The target is a bacterial protein with a UBC core domain. Its site is a patch of loops and neighbouring strands that mixes hydrophobic, aromatic and charged side chains. The binder is a 113-residue nanobody, numbered sequentially along the chain rather than by an antibody scheme. All structures and binding effects here are computed, and none is measured.

Target sequence: MSLLPSADRRYLAGRGLEYREVTDGAQRGVILTGFRLPSAKYQVDAASILILLPSGYPDVAPDMFYALPWLQLVPAQRYPKAADQPVQFEGHRWQRWSRHNTSWRPGVDGLSTMLKRVEQALLEAA

Starting design: QVQLVESGGGLVQPGRSLRLSCAASGYTSNFIYMAWYRQAPGKQRELVASILINGSTKYADSVKGRFTISRDNGKNTVYLQMNSLKPEDTAVYYCNVNGPDYWGQGTQVTVSS

Computed backbone of the complex, before any changes:
């Protein structure tokens, strides 16, 4: 049985995003593979992006997202602000991107909302 | 515990080739990102080449056309084929996978007459 509401699955398919639903113990999530990054900003052009699904999702917001590899700003070769802590998931230590999620509308918001936030964070990171 | 061991460094004349290897041990066969960095005396460590699990590669401008990164997932190993070596390529070369936690000890490459 899918971990995602059907609206989320339709959204991901409509964007042509490659993904897999994952669990690790009690933690549930979705991994977007080959997620494109802003051009010339990071040491790689694509990454895996993990979004952990909290209990009560989609009524409860995901809070943070996680990247693998850890993303460094170029040419500085440093991690962005608030992106220097790990989380263990699926045998790997993922880069935690700590971002505030200050507005979430149950019944309205979902992965479309979260991925816009991910994209904005990746674009604006310093 | 993941351990990375570089090999293949040495002293060579300009124009010659070397092949670096970095073998990973300690469990992780799904390295999404494998990379070579280098650090010359008095300089910052710089990315030389990287390779993602899907085969996508990236190279520093100074090595494009001369260096080739590759990986063998069955052996958990990343390689750097370094052709047409120049004195400017002299550095310690470090292997890195996925993030800040996993670096090799480095292997010295010296290109000199």
């Amino acid at each position: 049985m899918s971990l995602l509401p059907s609206a989320d699955r339709r959204y991901l398919a409509g964007r042509g995003l490659e993904y897999r639903e994952v669990t690790d113990g009690a933690q549930r999530g979705v991994i977007l593979t080959g997620f494109r990054l802003p051009s010339a900003k990071y040491q790689v052009d694509a990454a895996s992006i993990l979004i952990l699904l909290p209990s009560g999702y989609p009524d409860v917001a995901p809070d943070m997202f996680y990247a693998l590899p850890w993303l460094q700003l170029v040419p500085a070769q440093r991690y962005p602000k608030a992106a220097d802590q790990p989380v263990q998931f699926e045998g790997h230590r993922w880069q935690r991107w700590s971002r505030h999620n200050t507005s979430w509308r149950p019944g309205v918001d979902g992965l479309s909302t979260m991925l816009k936030r991910v994209e904005q964070a990746l674009l604006e990171a310093a | 515990q993941v351990q990375l061991v570089e090999s293949g460094g040495g002293l060579v004349q300009p124009g010659r080739s070397l092949r670096l290897s970095c073998a990973a041990s300690g469990y992780t066969s799904n390295f999404i990102y494998m990379a070579w960095y280098r650090q010359a005396p008095g300089k910052q460590r710089e990315l030389v080449a990287s390779i993602l699990i899907n085969g996508s590669t990236k190279y520093a401008d100074s090595v494009k056309g001369r260096f080739t990164i590759s990986r063998d997932n069955g052996k958990n190993t990343v390689y750097l084929q370094m052709n047409s070596l120049k004195p400017e390529d002299t550095a310690v070369y470090y292997c890195n996978v996925n993030g800040p936690d996993y670096w090799g000890q480095g292997t010295q490459v010296t290109v000199s007459s």

At the start, the binder's CDR1 rests on target Gln43, Val44, Leu68 and Pro69, while CDR2 reaches Tyr42 and Asp45. CDR3 meets target Leu68, Trp70, Tyr79 and Arg93, and the framework hydrogen-bonds to Gln72 and Gln77. Each trial alters the incumbent, the best design so far.

Trial 1 swaps serine 50 to glycine in CDR2, where the serine only grazes target Gln43 and Val44. Relative to the starting design, the variant is predicted to bind far better, and it becomes the incumbent. Glycine makes no steady contact, but binder Leu52 and Lys58 now pack against target Val44. Removing the side chain probably lets these neighbours settle closer.

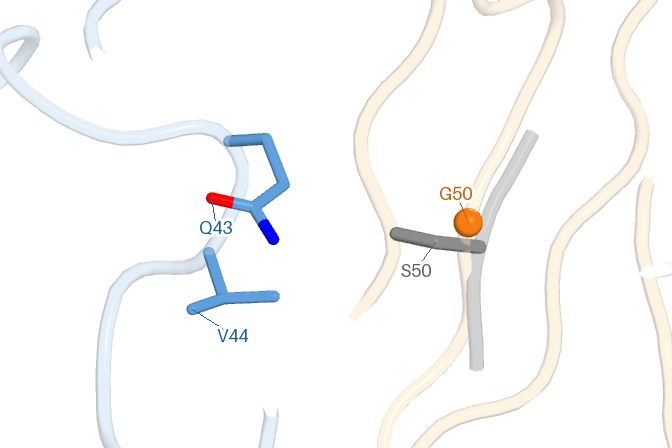
Serine 50 to glycine beside target Gln43 and Val44, with the old side chain gray, the new one orange and target residues blue. Dashes in these pictures mark polar contacts in a single prediction; only those that persist from model to model count as bonds in the text.

Trial 2 combines tyrosine 27 to leucine and isoleucine 32 to phenylalanine in CDR1 with lysine 58 to valine in CDR2. The tyrosine brushes target Gly91, the isoleucine rests on Leu68, and the lysine packs on Gln43 and Val44 and hydrogen-bonds to the Tyr42 backbone. In simulations, the variant is predicted to bind less favorably than the incumbent. The phenylalanine reaches further, to target Ile31, Ser48, His92 and Trp94, but the valine keeps only Val44 and the leucine has no steady contact. Framework bonds to target Gln72 and Gln77 are lost or rearranged, suggesting a shifted fit that cannot be pinned on one swap.

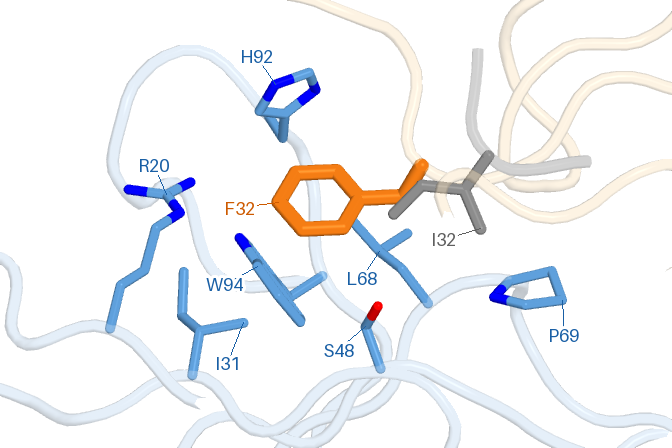
Isoleucine 32 to phenylalanine among target Ile31, Ser48, Leu68, His92 and Trp94.

Trial 3 swaps leucine 52 to histidine, replacing a CDR2 side chain that lies against target Val44, Ala46 and Pro69. The predicted effect on binding is strongly negative, and no reliable pose emerges. A rigid, polar ring probably suits this nonpolar patch poorly.

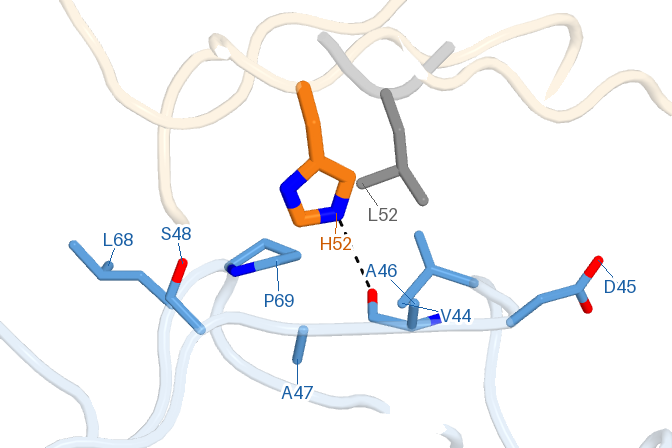
Leucine 52 to histidine near target Val44, Ala46 and Pro69.

Trial 4 swaps lysine 58 to threonine. The lysine lies along target Gln43 and Val44 and bonds to the Tyr42 backbone. The variant's computed affinity is lower than the incumbent's. Threonine bonds to the target's Gln43 backbone instead, but seems too short to replace the packing of lysine's long chain.

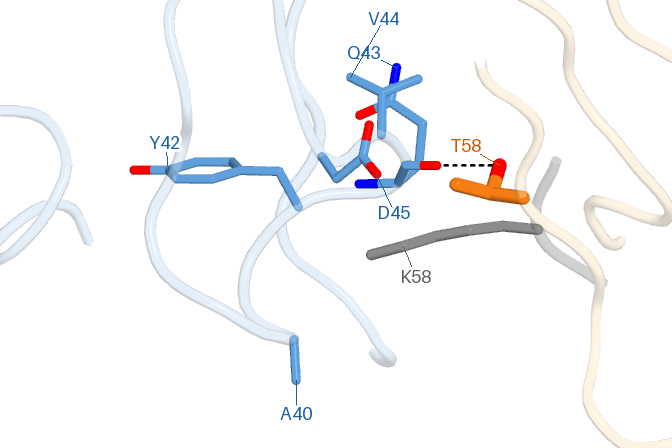
Lysine 58 to threonine beside target Tyr42, Gln43 and Val44.

Trial 5 swaps asparagine 98 to glutamate in CDR3. The asparagine packs on target Leu68 and pairs backbone to backbone with Trp70. With this swap, predicted binding stays about where it was, and the incumbent stands. Glutamate keeps both contacts and adds a hydrogen bond to target His92, while binder Leu52 slips off target Ala46, so gain and loss may cancel.

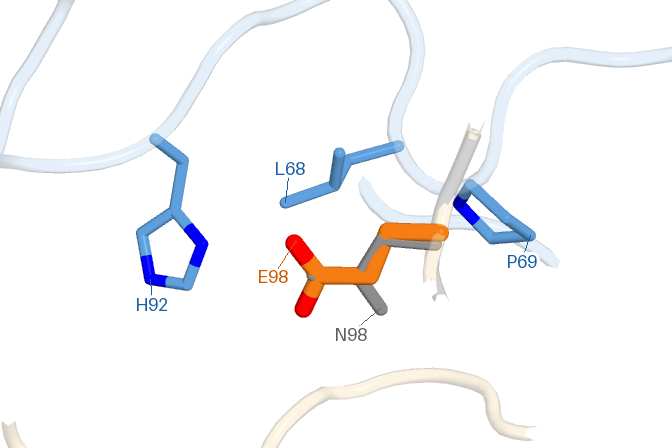
Asparagine 98 to glutamate near target Leu68, Pro69 and His92.

Trial 6 combines methionine 34 to glutamate in CDR1, glycine 50 to serine and leucine 52 to phenylalanine. Of the old residues, only the leucine steadily touches the target, at Val44, Ala46 and Pro69. Relative to the incumbent, the variant is expected to bind far worse, and its placement is uncertain. Restoring serine undoes a favorable swap, though the added charge or the bulky ring could also contribute.

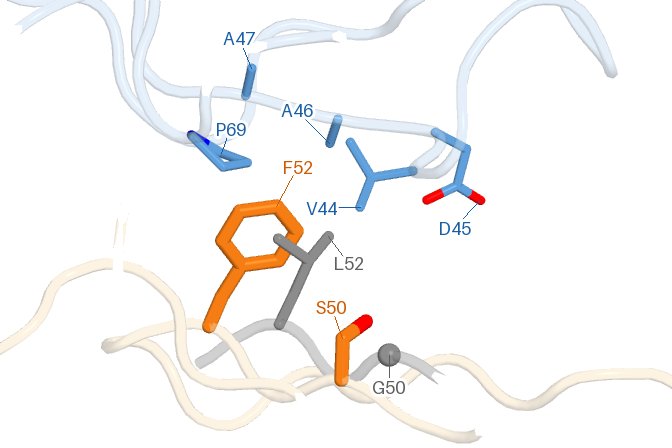
Leucine 52 to phenylalanine and glycine 50 to serine near target Val44, Ala46 and Pro69.

Trial 7 swaps asparagine 98 to tyrosine, again at the contact with target Leu68 and the Trp70 backbone. In simulations, this variant is predicted to bind much less favorably and finds no dependable pose. Since glutamate is tolerated here, the ring's bulk is the likely obstacle.

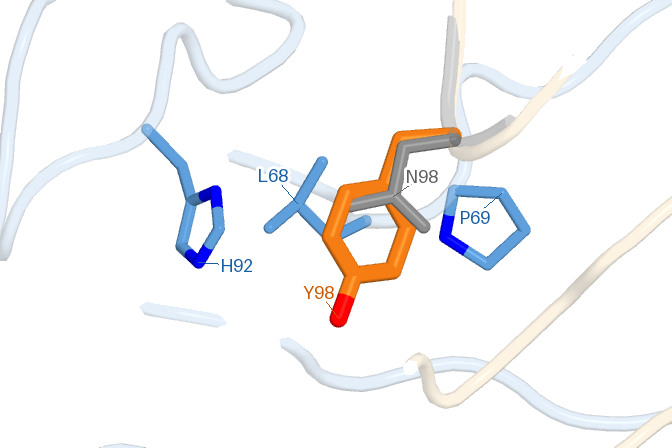
Asparagine 98 to tyrosine near target Leu68, Pro69 and His92.

Trial 8 swaps glycine 99 to tryptophan, at a point where CDR3 skims target Trp70 and Tyr79. The modelled effect is strongly negative, with no trustworthy pose. The loop may lack room for a large side chain, or may need a backbone shape that glycine adopts easily.

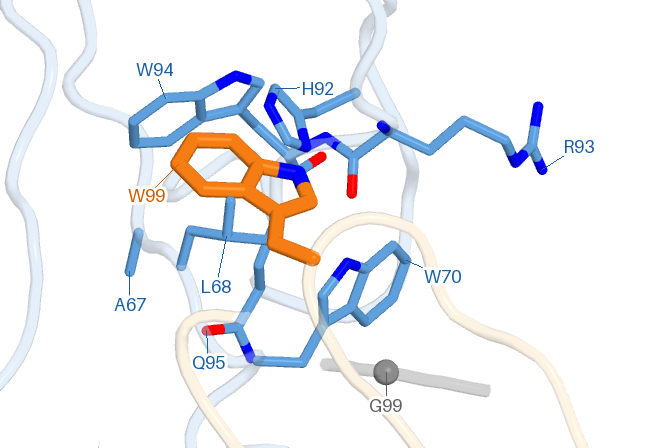
Glycine 99 to tryptophan, laid onto the incumbent's pose, near target Leu68, Trp70, His92 and Arg93.

Trial 9 combines leucine 52 to arginine, glycine 99 to asparagine and proline 100 to methionine. The leucine covers target Val44, Ala46 and Pro69, while the glycine skims Trp70 and Tyr79 and the proline packs on them. Predicted affinity is far lower than the incumbent's, and the complex is poorly defined. A charge on the nonpolar patch and the loss of glycine are both plausible causes.

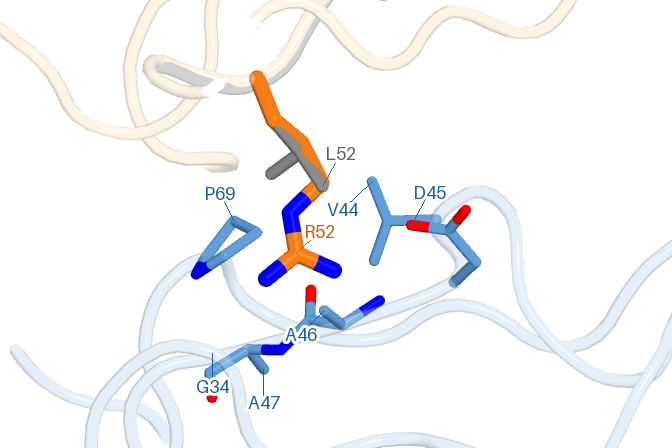
Leucine 52 to arginine, laid onto the incumbent's pose, near target Val44, Ala46 and Pro69.

Trial 10 swaps aspartate 101 to glutamate in CDR3, where the aspartate packs against target Arg93 and forms a salt bridge with it. With the longer acid, predicted binding gets worse. Both interactions survive, and binder Lys58 loses its packing on target Gln43, so the local contacts do not explain the decline.

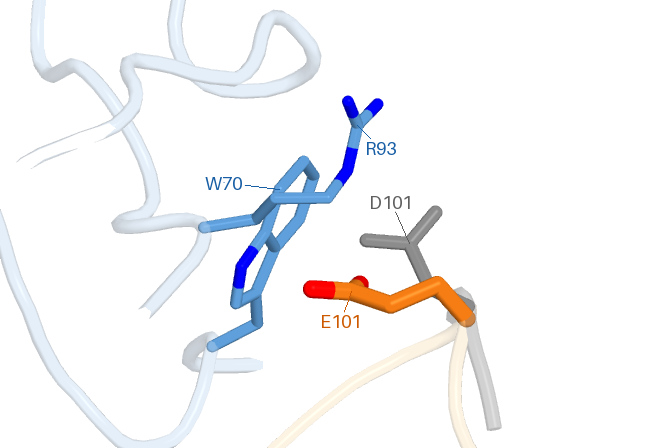
Aspartate 101 to glutamate near target Trp70 and Arg93.

Trial 11 swaps proline 100 to aspartate, replacing the ring that rests on target Trp70 and Tyr79. Relative to the incumbent, the variant is predicted to bind better, and it takes over. Aspartate keeps the packing on target Trp70, adds a salt bridge to Arg93 and bonds through its backbone to Tyr79. Binder Ser29 and Asn98 gain bonds to target His92, although Lys58 loses its bond to the target's Tyr42. The charge pairing may help, as may freeing the backbone from proline's ring.

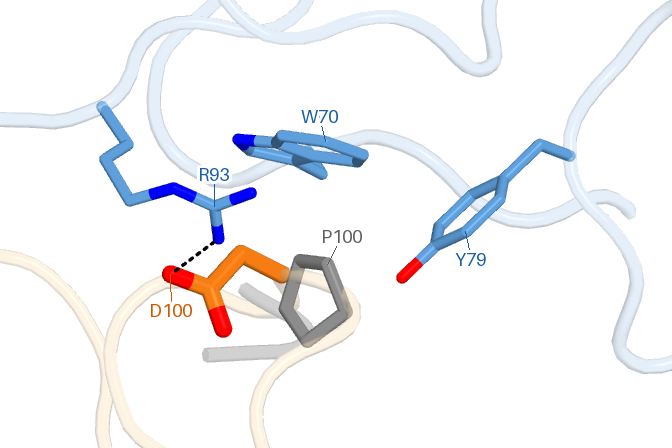
Proline 100 to aspartate among target Trp70, Tyr79 and Arg93.

Trial 12 swaps tyrosine 102 to asparagine at the end of CDR3, where the ring has only glancing contact with target Arg93. In simulations, the variant is expected to bind about as favorably as the incumbent, which stays. Asparagine is equally peripheral, so the ring apparently contributes little.

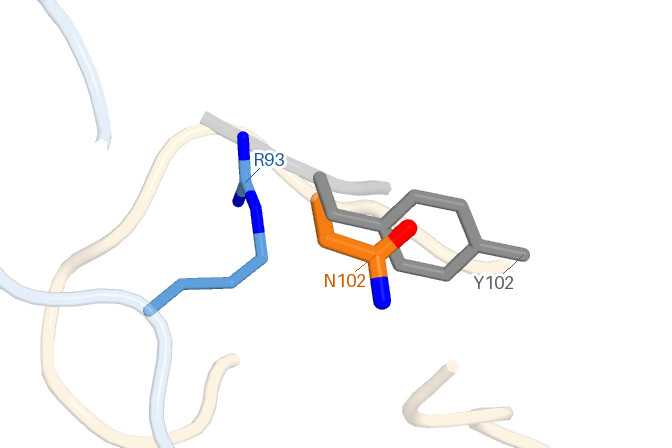
Tyrosine 102 to asparagine beside target Arg93.

Trial 13 swaps tyrosine 33 to phenylalanine, removing the hydroxyl from a CDR1 ring that packs on target Gln43, Val44 and Pro69. The predicted effect is strongly negative. The ring loses target Gln43, and binder Leu52 loses target Val44. The hydroxyl may help seat this cluster, though no hydrogen bond is seen that would explain so large a drop.

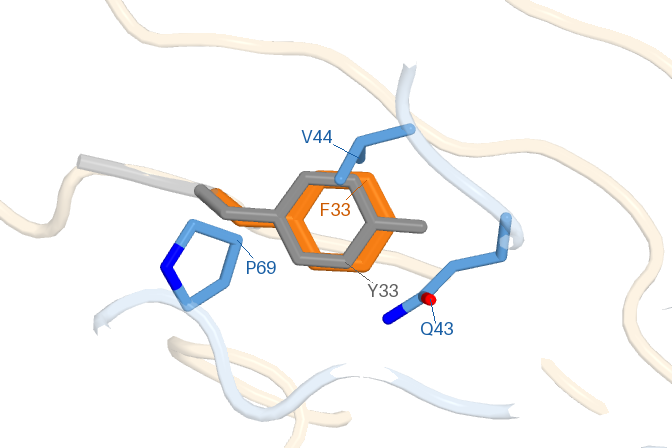
Tyrosine 33 to phenylalanine against target Gln43, Val44 and Pro69.

Trial 14 combines serine 29 to arginine in CDR1, asparagine 98 to valine and aspartate 100 to asparagine. The serine bonds to target His92, the asparagine engages Leu68, Trp70 and His92, and the aspartate engages Trp70, Tyr79 and Arg93. Computed affinity is far lower, and no convincing pose is found. The swaps remove an acid and add a base near target Arg93, and put a branched residue at the backbone pairing, but their shares cannot be separated.

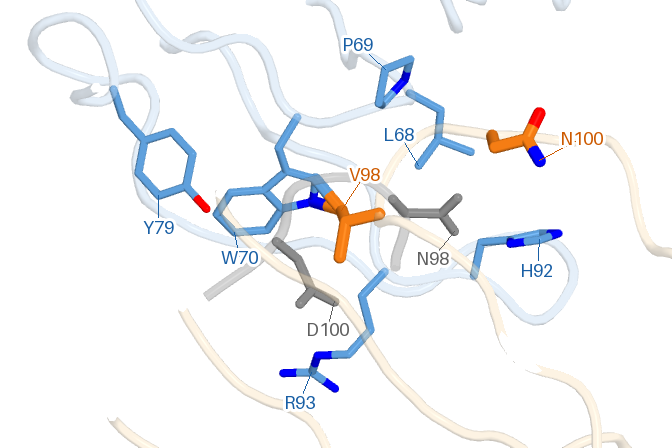
Asparagine 98 to valine and aspartate 100 to asparagine near target Leu68, Trp70, His92 and Arg93.

Trial 15 swaps aspartate 100 to tyrosine, replacing the acid that packs on target Trp70 and pairs with Arg93. Here, predicted binding stays about level, so the aspartate is kept. Tyrosine packs on both target residues and bonds to the Arg93 backbone. Aromatic packing can apparently stand in for the salt bridge.

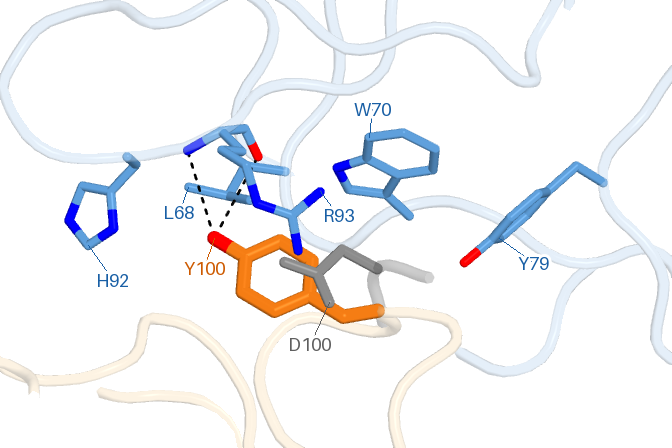
Aspartate 100 to tyrosine near target Trp70, Tyr79 and Arg93.

Trial 16 swaps serine 29 to asparagine, where the serine hydrogen-bonds to target His92. Relative to the incumbent, the variant is expected to bind about the same, and it is not carried forward. Asparagine only brushes target Glu90 and His92, suggesting that the lost bond is worth little.

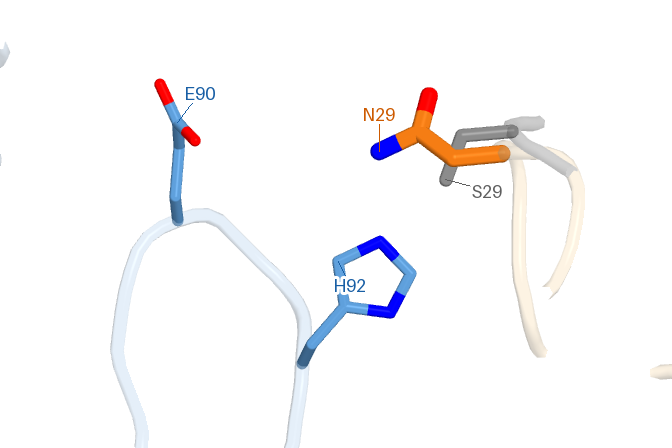
Serine 29 to asparagine beside target Glu90 and His92.

Trial 17 combines isoleucine 32 to valine, aspartate 100 to phenylalanine and tyrosine 102 to glutamate. The isoleucine rests on target Leu68 and Pro69, the aspartate engages Trp70, Tyr79 and Arg93, and the tyrosine grazes Arg93. In simulations, the variant is predicted to bind more favorably, and it becomes the incumbent. Valine keeps the same contacts, phenylalanine packs on target Trp70 and Arg93, and glutamate takes up the salt bridge. Binder Tyr27 and Ser29 also gain bonds to the target backbone at Arg93 and Gly91, respectively. Offering the arginine both a ring and an acid may explain the gain, though no swap is isolated.

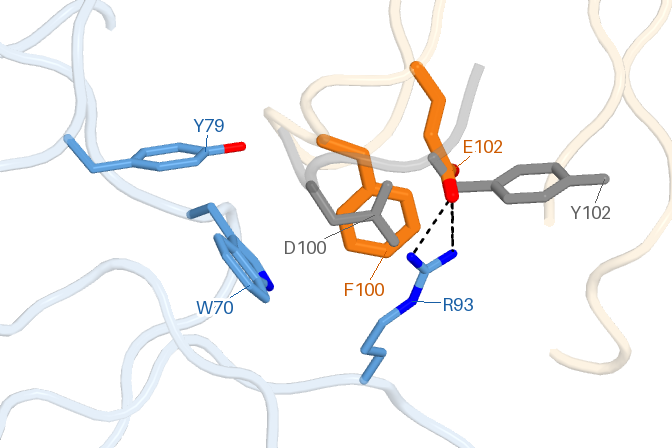
Aspartate 100 to phenylalanine and tyrosine 102 to glutamate near target Trp70, Tyr79 and Arg93.

Trial 18 swaps leucine 52 to methionine. By now the leucine only lightly touches target Val44 and Ala46. The predicted effect is roughly neutral, so leucine stays. Methionine skims the same target residues and Pro69, probably tolerated because it is flexible and nonpolar.

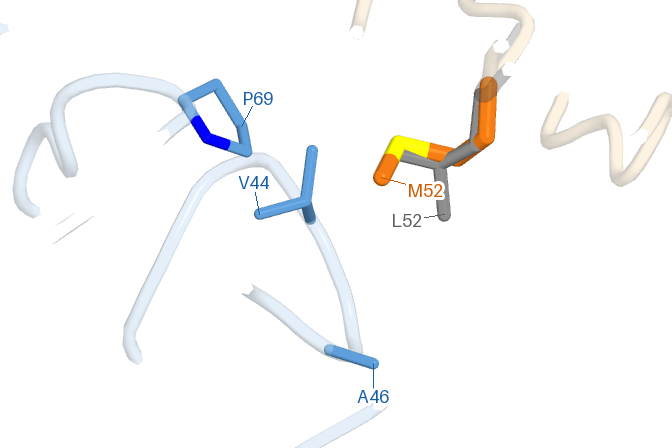
Leucine 52 to methionine near target Val44, Ala46 and Pro69.

Trial 19 combines serine 29 to glycine, glycine 99 to aspartate and phenylalanine 100 to valine. The serine engages target Gly91 and His92, the glycine's backbone bonds to Gln72 and Tyr79, and the phenylalanine packs on Trp70 and Arg93. The variant's modelled affinity is far lower than the incumbent's. Position 29 loses steady contact, aspartate trades target Gln72 for Gln43, and valine no longer reaches Arg93. Any of these changes could contribute.

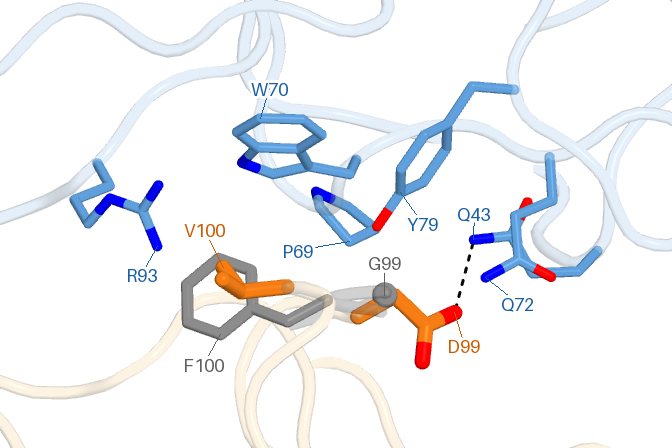
Glycine 99 to aspartate and phenylalanine 100 to valine near target Gln43, Trp70, Gln72, Tyr79 and Arg93.

The best design overall comes from trial 17 and carries Val32, Gly50, Phe100 and Glu102. It is predicted to bind far better than the starting design, with a confidently modelled interface.

Final design: QVQLVESGGGLVQPGRSLRLSCAASGYTSNFVYMAWYRQAPGKQRELVAGILINGSTKYADSVKGRFTISRDNGKNTVYLQMNSLKPEDTAVYYCNVNGFDEWGQGTQVTVSS

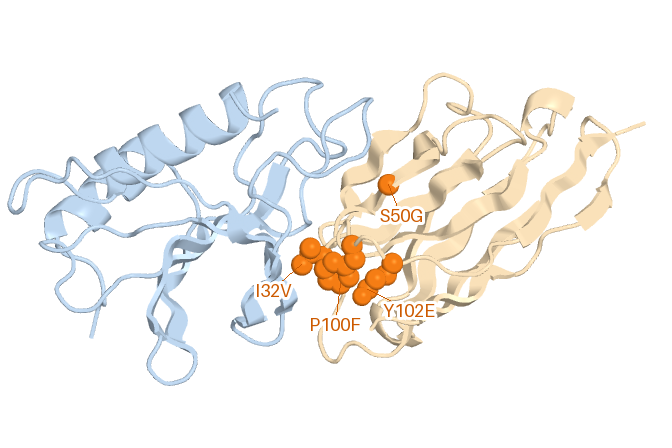
The final complex, with the target pale blue, the binder pale orange and side chains that differ from the start as orange spheres.

Around the target's Gln43, Val44 and Pro69, the predictions favor a binder with tyrosine at 33, hydroxyl included, and glycine at 50 to leave room. Position 52 suits leucine or methionine, and 58 suits a long lysine, which pairs with target Asp45 in the final model. Valine or isoleucine at 32 covers target Leu68 and Pro69, while framework Tyr37, Gln44 and Arg45 hold the target's Ala76 and Gln77.

Along the target's Trp70, Tyr79 and Arg93, the predictions favor asparagine or glutamate at binder position 98, with its backbone paired to target Trp70, followed by glycine at 99. Position 100 takes an acid or an aromatic ring, and the best combination places phenylalanine there, followed by aspartate at 101 and glutamate at 102. The swaps to avoid are histidine at 52, threonine at 58, phenylalanine at 33, large rings at 98 or 99, and a longer acid at 101.